The target was a DUF2750 domain-containing protein from Aeromonadaceae.

Target sequence: MTDHTELHIPEKFITEVKDSGVLWGLQVEDEWVVCDSSDDDAVDVMPLWSSERAAKLLCCDEWKDYEPAAIPLDEFYDEWVNELHADGVLIGVEWDETLSGAEVEVMDFARALSHFE

Starting nanobody (VHH) binder: QVQLVETGGGLVQPGGSLRLSCTASGFTFKNFYMNWVRQAPGKGLEWLSLISSRGATISYADSVKGRFTISRDNAKNTLYLQMNSLQPDDTAVYFCARNGPLSSGPGVDGLYHWGQGTQVTVSS

Predicted complex (target, then binder):
């Protein structure tokens, strides 16, 4: 069994997503939240969370108008992965209140989710 | 397998009205921007209108602004186009089309999921 934590994706994140079948992003006024990469401000990062609760923790202060929004995992594989990859958009994994954290390639992210039992 | 099915087209006299419907399946309808596009005989595609996933943002092409109204019912996975004051040059095949998951802009570029279309003919 290969340890997937070297991709900076917590095991708890993977377990929760596979159990619920849902990823969580943030929306404001019908727009999905996408941020600049901390490493390259020409690169976009889409932050995703393992639960509504985790995403909702960011919805305070200057982010109080943001709402958690669900993405079914099968729809993520079928629709999102290809578009994010084509646009060079990274995945922000389980970011905290600073709205920053680990940034991973979408193909690596999708692979980590599909290989974990 | 994304599916979009348009209905409600037909023959109508100038000045008349029609309401088009588009029933969606195979995806989380409430998470996607939706569009109406038409193609008149011998012409290219003309983007008409866009509605955001929950209706907060609505846009219209100048050619239909004031006469057409886009709406959606997310509980029924259905997109609508109310067309009033129809004229002969509104004759076209009308398509509903879905934006990609992160796409929110008007226009036909980047629309990869389309219905088969419904014919609208405005003639006396």
């Amino acid at each position: 069994m290969t340890d997937h934590t070297e991709l900076h994706i917590p095991e708890k994140f993977i377990t929760e997503v596979k159990d619920s079948g849902v990823l969580w992003g943030l929306q404001v006024e019908d727009e999905w939240v996408v941020c600049d990469s901390s490493d390259d401000d020409a690169v976009d990062v889409m932050p995703l969370w393992s639960s509504e609760r985790a995403a909702k923790l960011l919805c305070c202060d200057e982010w109080k108008d943001y709402e958690p929004a669900a993405i079914p995992l099968d729809e993520f594989y079928d629709e999102w992965v290809n578009e994010l990859h084509a646009d060079g958009v990274l995945i922000g994994v389980e970011w905290d209140e600073t709205l920053s954290g680990a940034e991973v390639e979408v193909m690596d992210f999708a692979r980590a989710l599909s290989h974990f039992e | 397998q994304v599916q979009l099915v348009e209905t409600g087209g037909g023959l109508v006299q100038p000045g008349g009205s029609l309401r088009l419907s588009c029933t969606a399946s195979g995806f989380t309808f409430k998470n996607f921007y939706m569009n109406w596009v038409r193609q008149a005989p011998g012409k290219g595609l003309e983007w008409l209108s866009l509605i955001s996933s929950r209706g907060a943002t609505i846009s219209y092409a100048d050619s239909v602004k004031g006469r057409f109204t886009i709406s959606r019912d997310n509980a029924k996975n259905t997109l609508y186009l109310q067309m009033n004051s129809l004229q002969p040059d509104d004759t076209a095949v009308y398509f509903c089309a879905r934006n990609g998951p992160l796409s929110s802009g008007p226009g036909v570029d980047g629309l990869y999921h389309w219905g088969q279309g419904t014919q609208v003919t405005v003639s006396s």

All structures and binding effects described here were predicted by computation, and none was measured experimentally.

## Variant 1: Phe32His, Ser53Asn and Arg54Leu

In the starting binder, the first baseline, Phe32 in CDR1 lay against target Glu75. In CDR2, Ser53 grazed target Asp30, while Arg54 formed a salt bridge with that aspartate and a hydrogen bond to target Gln27. Phe32His, Ser53Asn and Arg54Leu together were predicted to render the binder far less sticky toward the target. No reliable pose emerged, and the loss could not be assigned to any one mutation.

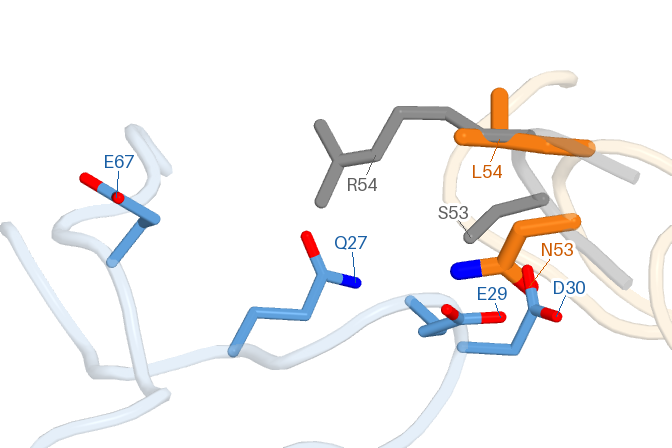
Arg54Leu and Ser53Asn near target Gln27, Glu29 and Asp30, with old side chains in gray, new ones in orange and target residues in blue. Dashes in these pictures mark polar contacts in a single prediction; a bond that most other predictions lack is treated as absent in the text.

## Variant 2: Thr28Gly

Thr28Gly removed the side chain of a CDR1 residue that hydrogen-bonded to target Glu75 through both hydroxyl and backbone. It left the predicted hold looser than the baseline's. The complex could not be modelled with confidence, but glycine lacks the hydroxyl and adds flexibility, either of which may have weakened this attachment.

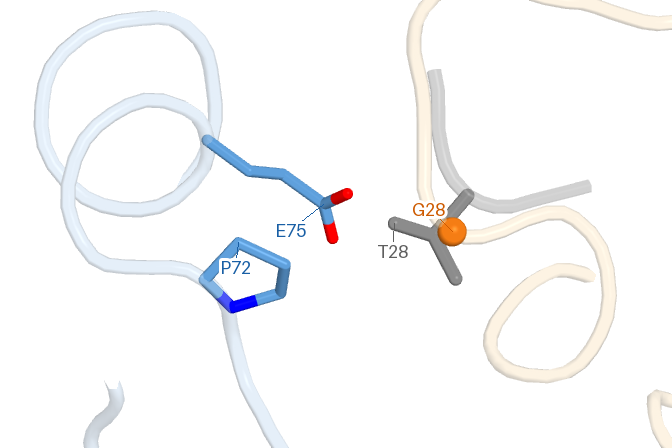
Thr28Gly beside target Pro72 and Glu75.

## Variant 3: Ser53Phe and Arg54Ser

Ser53Phe enlarged the CDR2 residue that skimmed target Asp30, and Arg54Ser shortened the one that bonded to target Asp30 and Gln27. This form was predicted to grip the target far more tightly and became the baseline.

Phe53 packed against target Gln27, Asp30, Glu31 and Trp32, and both new residues hydrogen-bonded to Asp30. Binder Asn31 gained a hydrogen bond to target Gln27, while binder Gly55 and Ala56 lost their backbone bonds to Asp30. The ring's broad contact, with serine preserving polar bonding, plausibly outweighed the lost salt bridge, although neither mutation was tested alone.

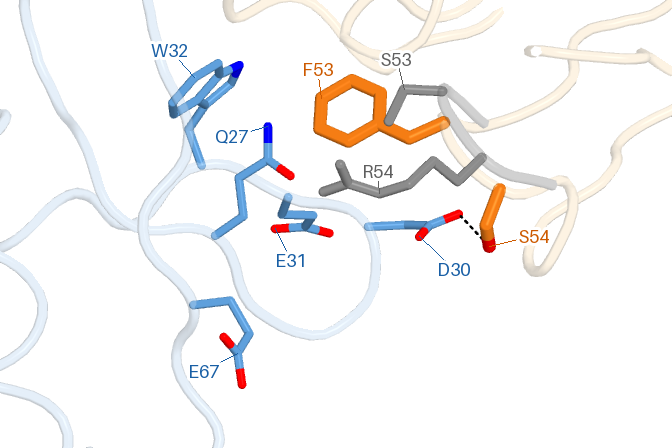
Ser53Phe and Arg54Ser with target Gln27, Asp30, Glu31 and Trp32.

## Variant 4: Phe53Trp and Leu102Phe

Phe53Trp enlarged the new CDR2 ring, and Leu102Phe altered a CDR3 residue nestled among target Trp32, Val34, Met46, Trp80 and Leu84. The pair rendered the modelled binder much less sticky. Trp53 kept the same packing partners but lost the backbone bond to target Asp30, and Phe102 exchanged target Met46 for Glu83. Extra bulk may have fitted poorly at either site, but the contacts did not explain so large a loss.

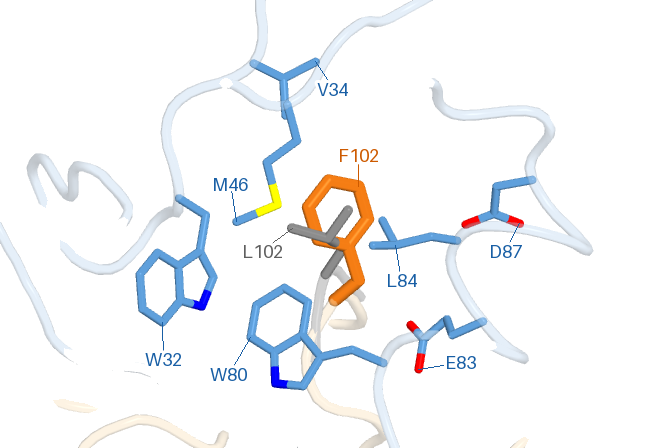
Leu102Phe among target Trp32, Val34, Met46, Trp80, Glu83 and Leu84.

## Variant 5: Thr28Leu, Ala56Val and Gly100Leu

Thr28Leu replaced a hydrogen-bonding partner of target Glu75. Ala56Val in CDR2 and Gly100Leu in CDR3 enlarged residues that only brushed target Asp30 and Glu83, respectively. The computed hold was far looser than the baseline's, and the binder's placement was uncertain. Losing the threonine hydroxyl may have contributed, as with Thr28Gly, as may crowding at position 100.

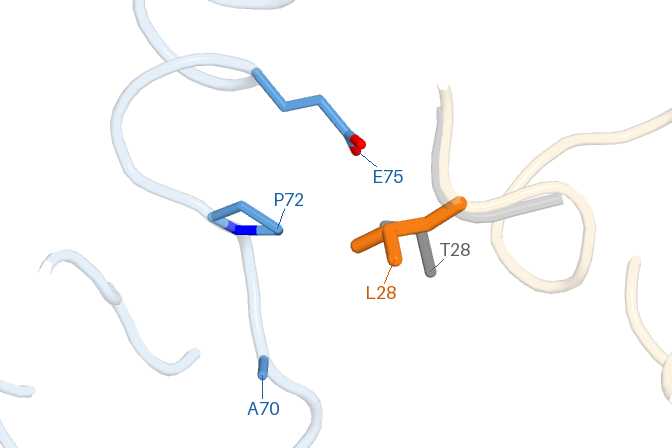
Thr28Leu, with the variant laid onto the baseline pose, near target Ala70, Pro72 and Glu75.

## Variant 6: Phe32Arg

Phe32Arg put a positive charge in place of the CDR1 ring resting on target Glu75. The arginine form was predicted to grip far less tightly. Arg32 did form a salt bridge with Glu75, but binder Asn31 lost its packing against target Trp32, and binder Phe53 against target Glu31. The ring probably helped seat the surrounding loops in a way that a flexible, charged side chain could not.

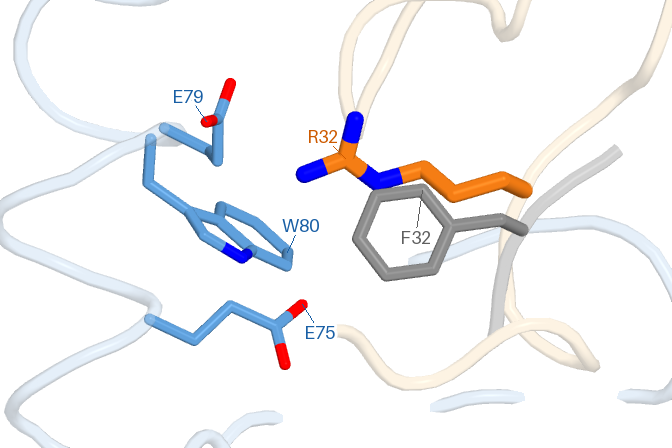
Phe32Arg near target Glu75, Glu79 and Trp80.

## Variant 7: Pro101Val

Pro101Val changed the CDR3 residue that lay against Trp80 and Glu83 in a helical part of the target. It made the binder stickier in the prediction and was carried into the baseline. Val101 kept both contacts, reached target Glu79 and formed a backbone hydrogen bond to Glu83, although binder Leu102 lost touch with target Met46. Unlike proline, valine has a backbone NH to donate, which together with the wider packing may explain the gain.

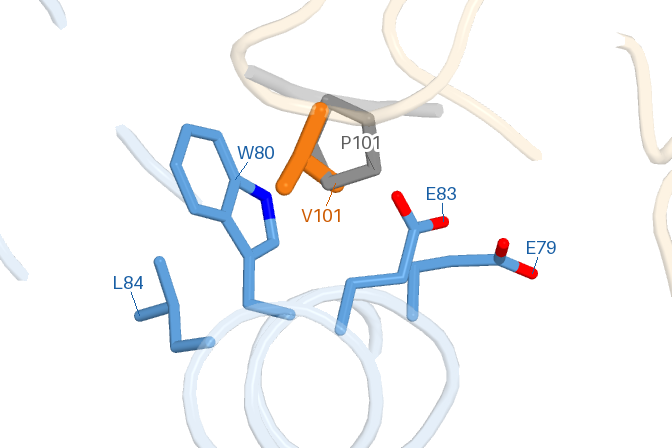
Pro101Val with target Glu79, Trp80, Glu83 and Leu84.

## Variant 8: Phe53Arg and His113Arg

Phe53Arg replaced the ring covering target Gln27 and Asp30 through Trp32, and His113Arg replaced a CDR3 residue hydrogen-bonded to target Glu79. Together they loosened the predicted hold. Arg53 and Arg113 formed salt bridges with target Glu31 and Glu79, respectively, but packing at position 53 shrank to Asp30 alone. Exposed charge pairs compete with water and may not have repaid the lost ring, although the two mutations were not separated.

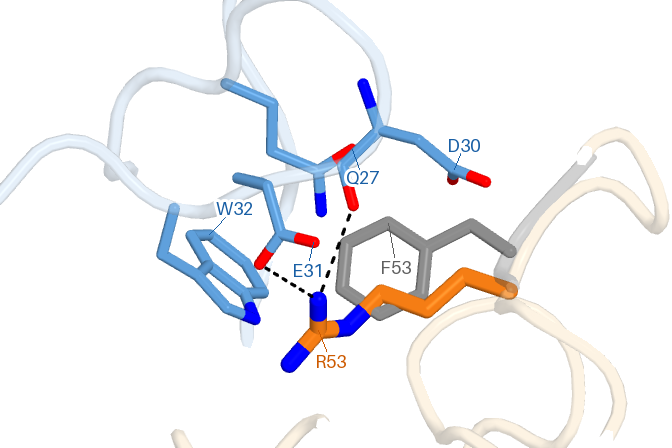
Phe53Arg beside target Gln27, Asp30, Glu31 and Trp32.

## Variant 9: Phe53Leu, Ala56Ile and Val101Pro

Phe53Leu made the same ring position aliphatic, Ala56Ile enlarged a marginal neighbour of target Asp30, and Val101Pro restored proline against the target helix. This form was expected to grip less tightly than the baseline. Ile56 gained packing against target Glu29 and Asp30, but Leu53 touched only Asp30, and Pro101 gave up target Glu79 and the backbone bond to Glu83. The losses at positions 53 and 101 likely exceeded any benefit at 56.

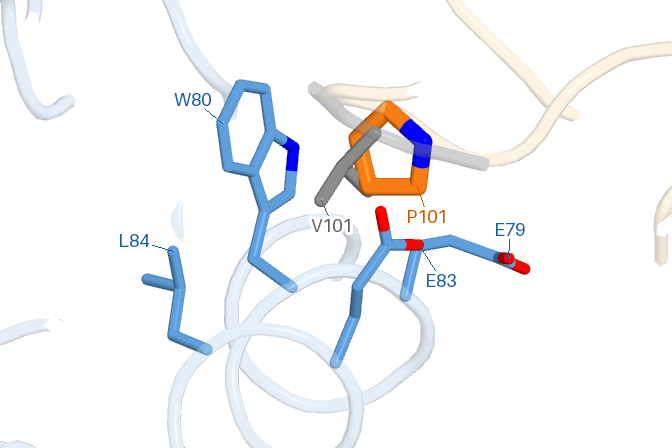
Val101Pro against target Glu79, Trp80, Glu83 and Leu84.

## Variant 10: Phe53Trp, Ser54Lys and Val101Pro

Phe53Trp and Ser54Lys enlarged CDR2 residues bonded to target Asp30, while Val101Pro again replaced the valine bonded to target Glu83. The combination was predicted to render the binder far less sticky, and it gave no dependable structure. Tryptophan at 53 and the return to proline had each appeared in a disfavored variant before, but their effects could not be distinguished from the lysine's.

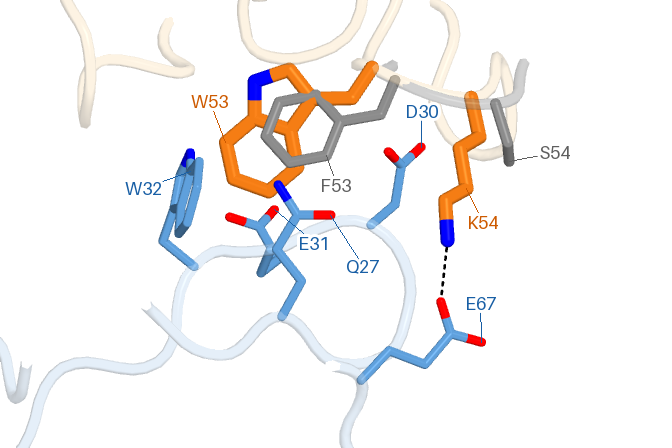
Phe53Trp and Ser54Lys near target Gln27, Asp30, Glu31 and Trp32.

## Variant 11: Phe32Tyr, Ala56Leu and Ser104Thr

Phe32Tyr added a hydroxyl to the ring on target Glu75. Ala56Leu in CDR2 and Ser104Thr in CDR3 extended residues that scarcely reached target Asp30 and Glu31, respectively. The mutations left the predicted hold tighter, and all three entered the baseline.

Tyr32 retained the packing against Glu75 and added a hydrogen bond to it. Leu56 lay against target Glu29 and Asp30, the backbones of binder Gly55 and Leu56 bonded to Asp30, and Thr104 packed against target Glu31. Each mutation appeared to add contact without sacrificing any, but none could be credited individually.

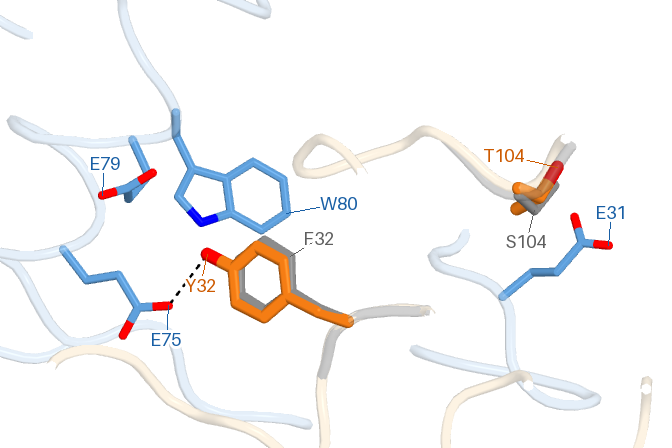
Phe32Tyr and Ser104Thr with target Glu31, Glu75, Glu79 and Trp80.

## Variant 12: Tyr32Leu, Val101Ala and His113Ala

Tyr32Leu, Val101Ala and His113Ala trimmed binder residues that between them contacted target Glu75, Glu79, Trp80 and Glu83. The trimmed form had a far weaker computed grip and could not be placed with confidence. Removing packing surface and hydrogen-bonding groups together probably left too little support along the target's helical face.

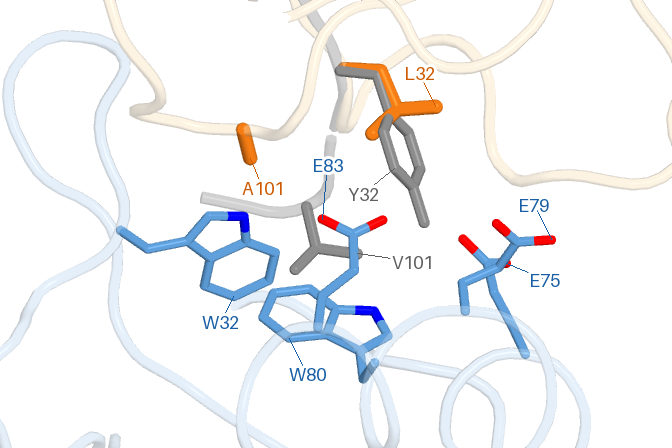
Val101Ala and Tyr32Leu, with the variant overlaid on the baseline pose, near target Glu75, Glu79, Trp80 and Glu83.

## Variant 13: Leu102Tyr

Leu102Tyr replaced the CDR3 leucine seated among target Trp32, Val34, Trp80 and Leu84. It rendered the binder much less sticky in the model. Tyr102 hydrogen-bonded to target Asp87 but lost Val34 and Trp80, and binder Gly55 and Leu56 lost their backbone bonds to target Asp30. The longer, more polar side chain apparently fitted the hydrophobic patch poorly and disturbed CDR2 as well.

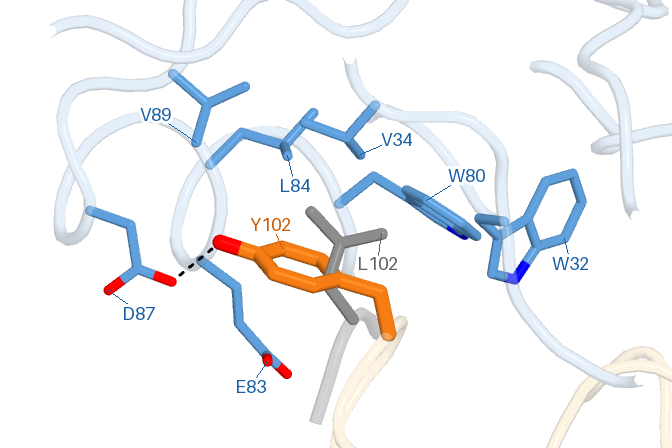
Leu102Tyr among target Trp32, Val34, Trp80, Leu84 and Asp87.

## Variant 14: Arg98Leu

Arg98Leu removed the CDR3 charge that paired with target Glu79. The predicted hold became far looser than the baseline's. No trustworthy pose was available, but the result suggested that this salt bridge, or the arginine's support of the loop, mattered on such an acidic surface.

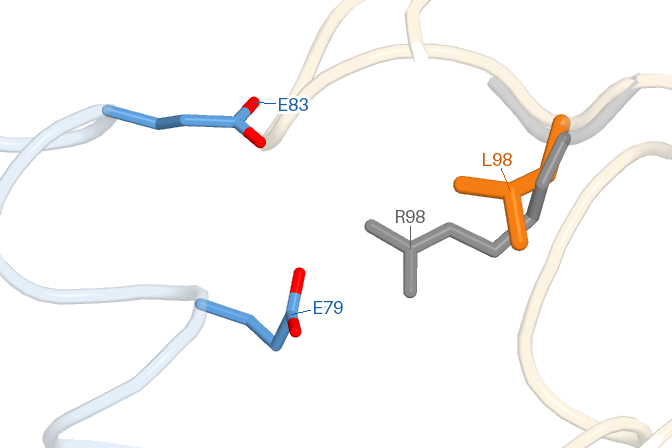
Arg98Leu, with the variant superimposed on the baseline pose, near target Glu79 and Glu83.

## Variant 15: Val101Ala

Val101Ala alone shortened the CDR3 side chain touching target Glu79, Trp80 and Glu83. The alanine form was predicted to grip far less tightly. Ala101 instead contacted target Asp87 and Val89, and binder Phe53 and Gly55 lost backbone bonds to target Asp30. Because alanine also has a backbone NH, side-chain bulk seemed necessary to keep the loop in place.

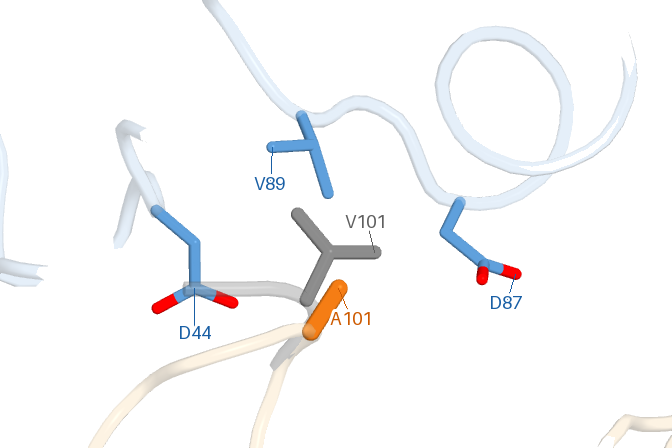
Val101Ala, with the baseline binder laid onto the variant's pose, near target Asp44, Asp87 and Val89.

## Variant 16: Ser52His

Ser52His enlarged a CDR2 residue that both touched and hydrogen-bonded to target Asp30. It was predicted to make the binder far less sticky, and the binding geometry remained unresolved. An imidazole ring was probably too large for the close fit of this loop around the aspartate.

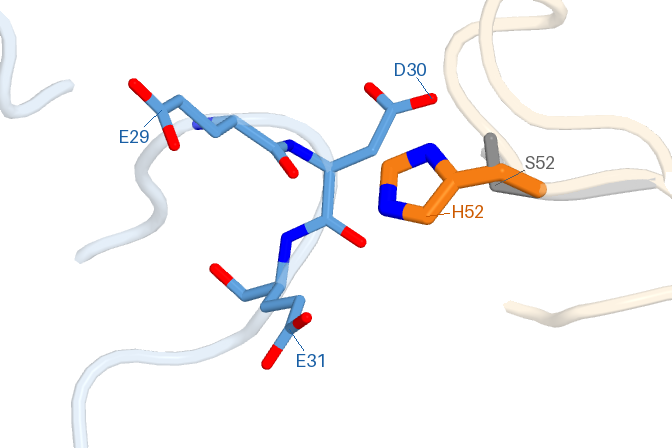
Ser52His, with the variant placed on the baseline pose, beside target Glu29, Asp30 and Glu31.

## Final design and target preferences

Variant 11 was the best design overall, with a confidently modelled interface and far stronger predicted binding than the starting nanobody. It carried Phe32Tyr, Ser53Phe, Arg54Ser, Ala56Leu, Pro101Val and Ser104Thr.

Final sequence: QVQLVETGGGLVQPGGSLRLSCTASGFTFKNYYMNWVRQAPGKGLEWLSLISFSGLTISYADSVKGRFTISRDNAKNTLYLQMNSLQPDDTAVYFCARNGVLSTGPGVDGLYHWGQGTQVTVSS

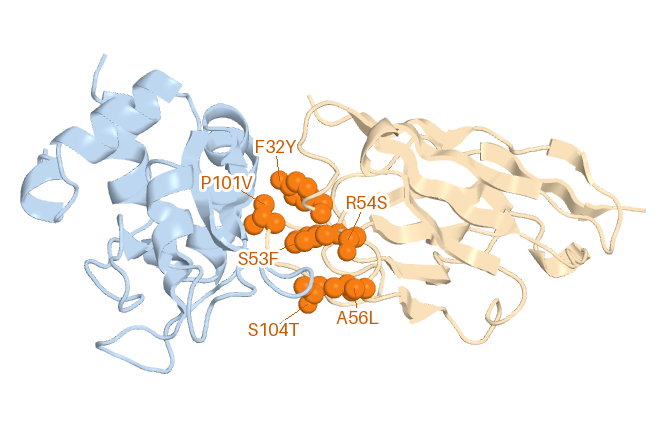
The final complex, with the target in pale blue, the binder in pale orange and side chains that differ from the start as orange spheres.

Around the target's Asp30 loop, the predictions favored a binder with a small hydrogen-bonding serine at 52, phenylalanine at 53 paired with serine at 54, and leucine at 56. Threonine at 104 met neighbouring target Glu31. At target Glu75, they favored threonine at 28 and an aromatic ring at 32, tyrosine in the best design. Support for Phe53, Ser54, Leu56, Thr104 and the tyrosine hydroxyl came only from combined mutations.

Single mutations gave clearer evidence for three CDR3 positions. The predictions favored Arg98 opposite target Glu79, Val101 for its branched side chain and free backbone NH, and Leu102 in the target's hydrophobic patch. They disfavored histidine at 52, alanine at 101 and removal of the Thr28 hydroxyl or Arg98 charge, as well as every variant that replaced Phe53 or put an aromatic ring at 102. Although the site was acidic, variants that traded an aromatic ring for arginine lost predicted affinity despite gaining salt bridges.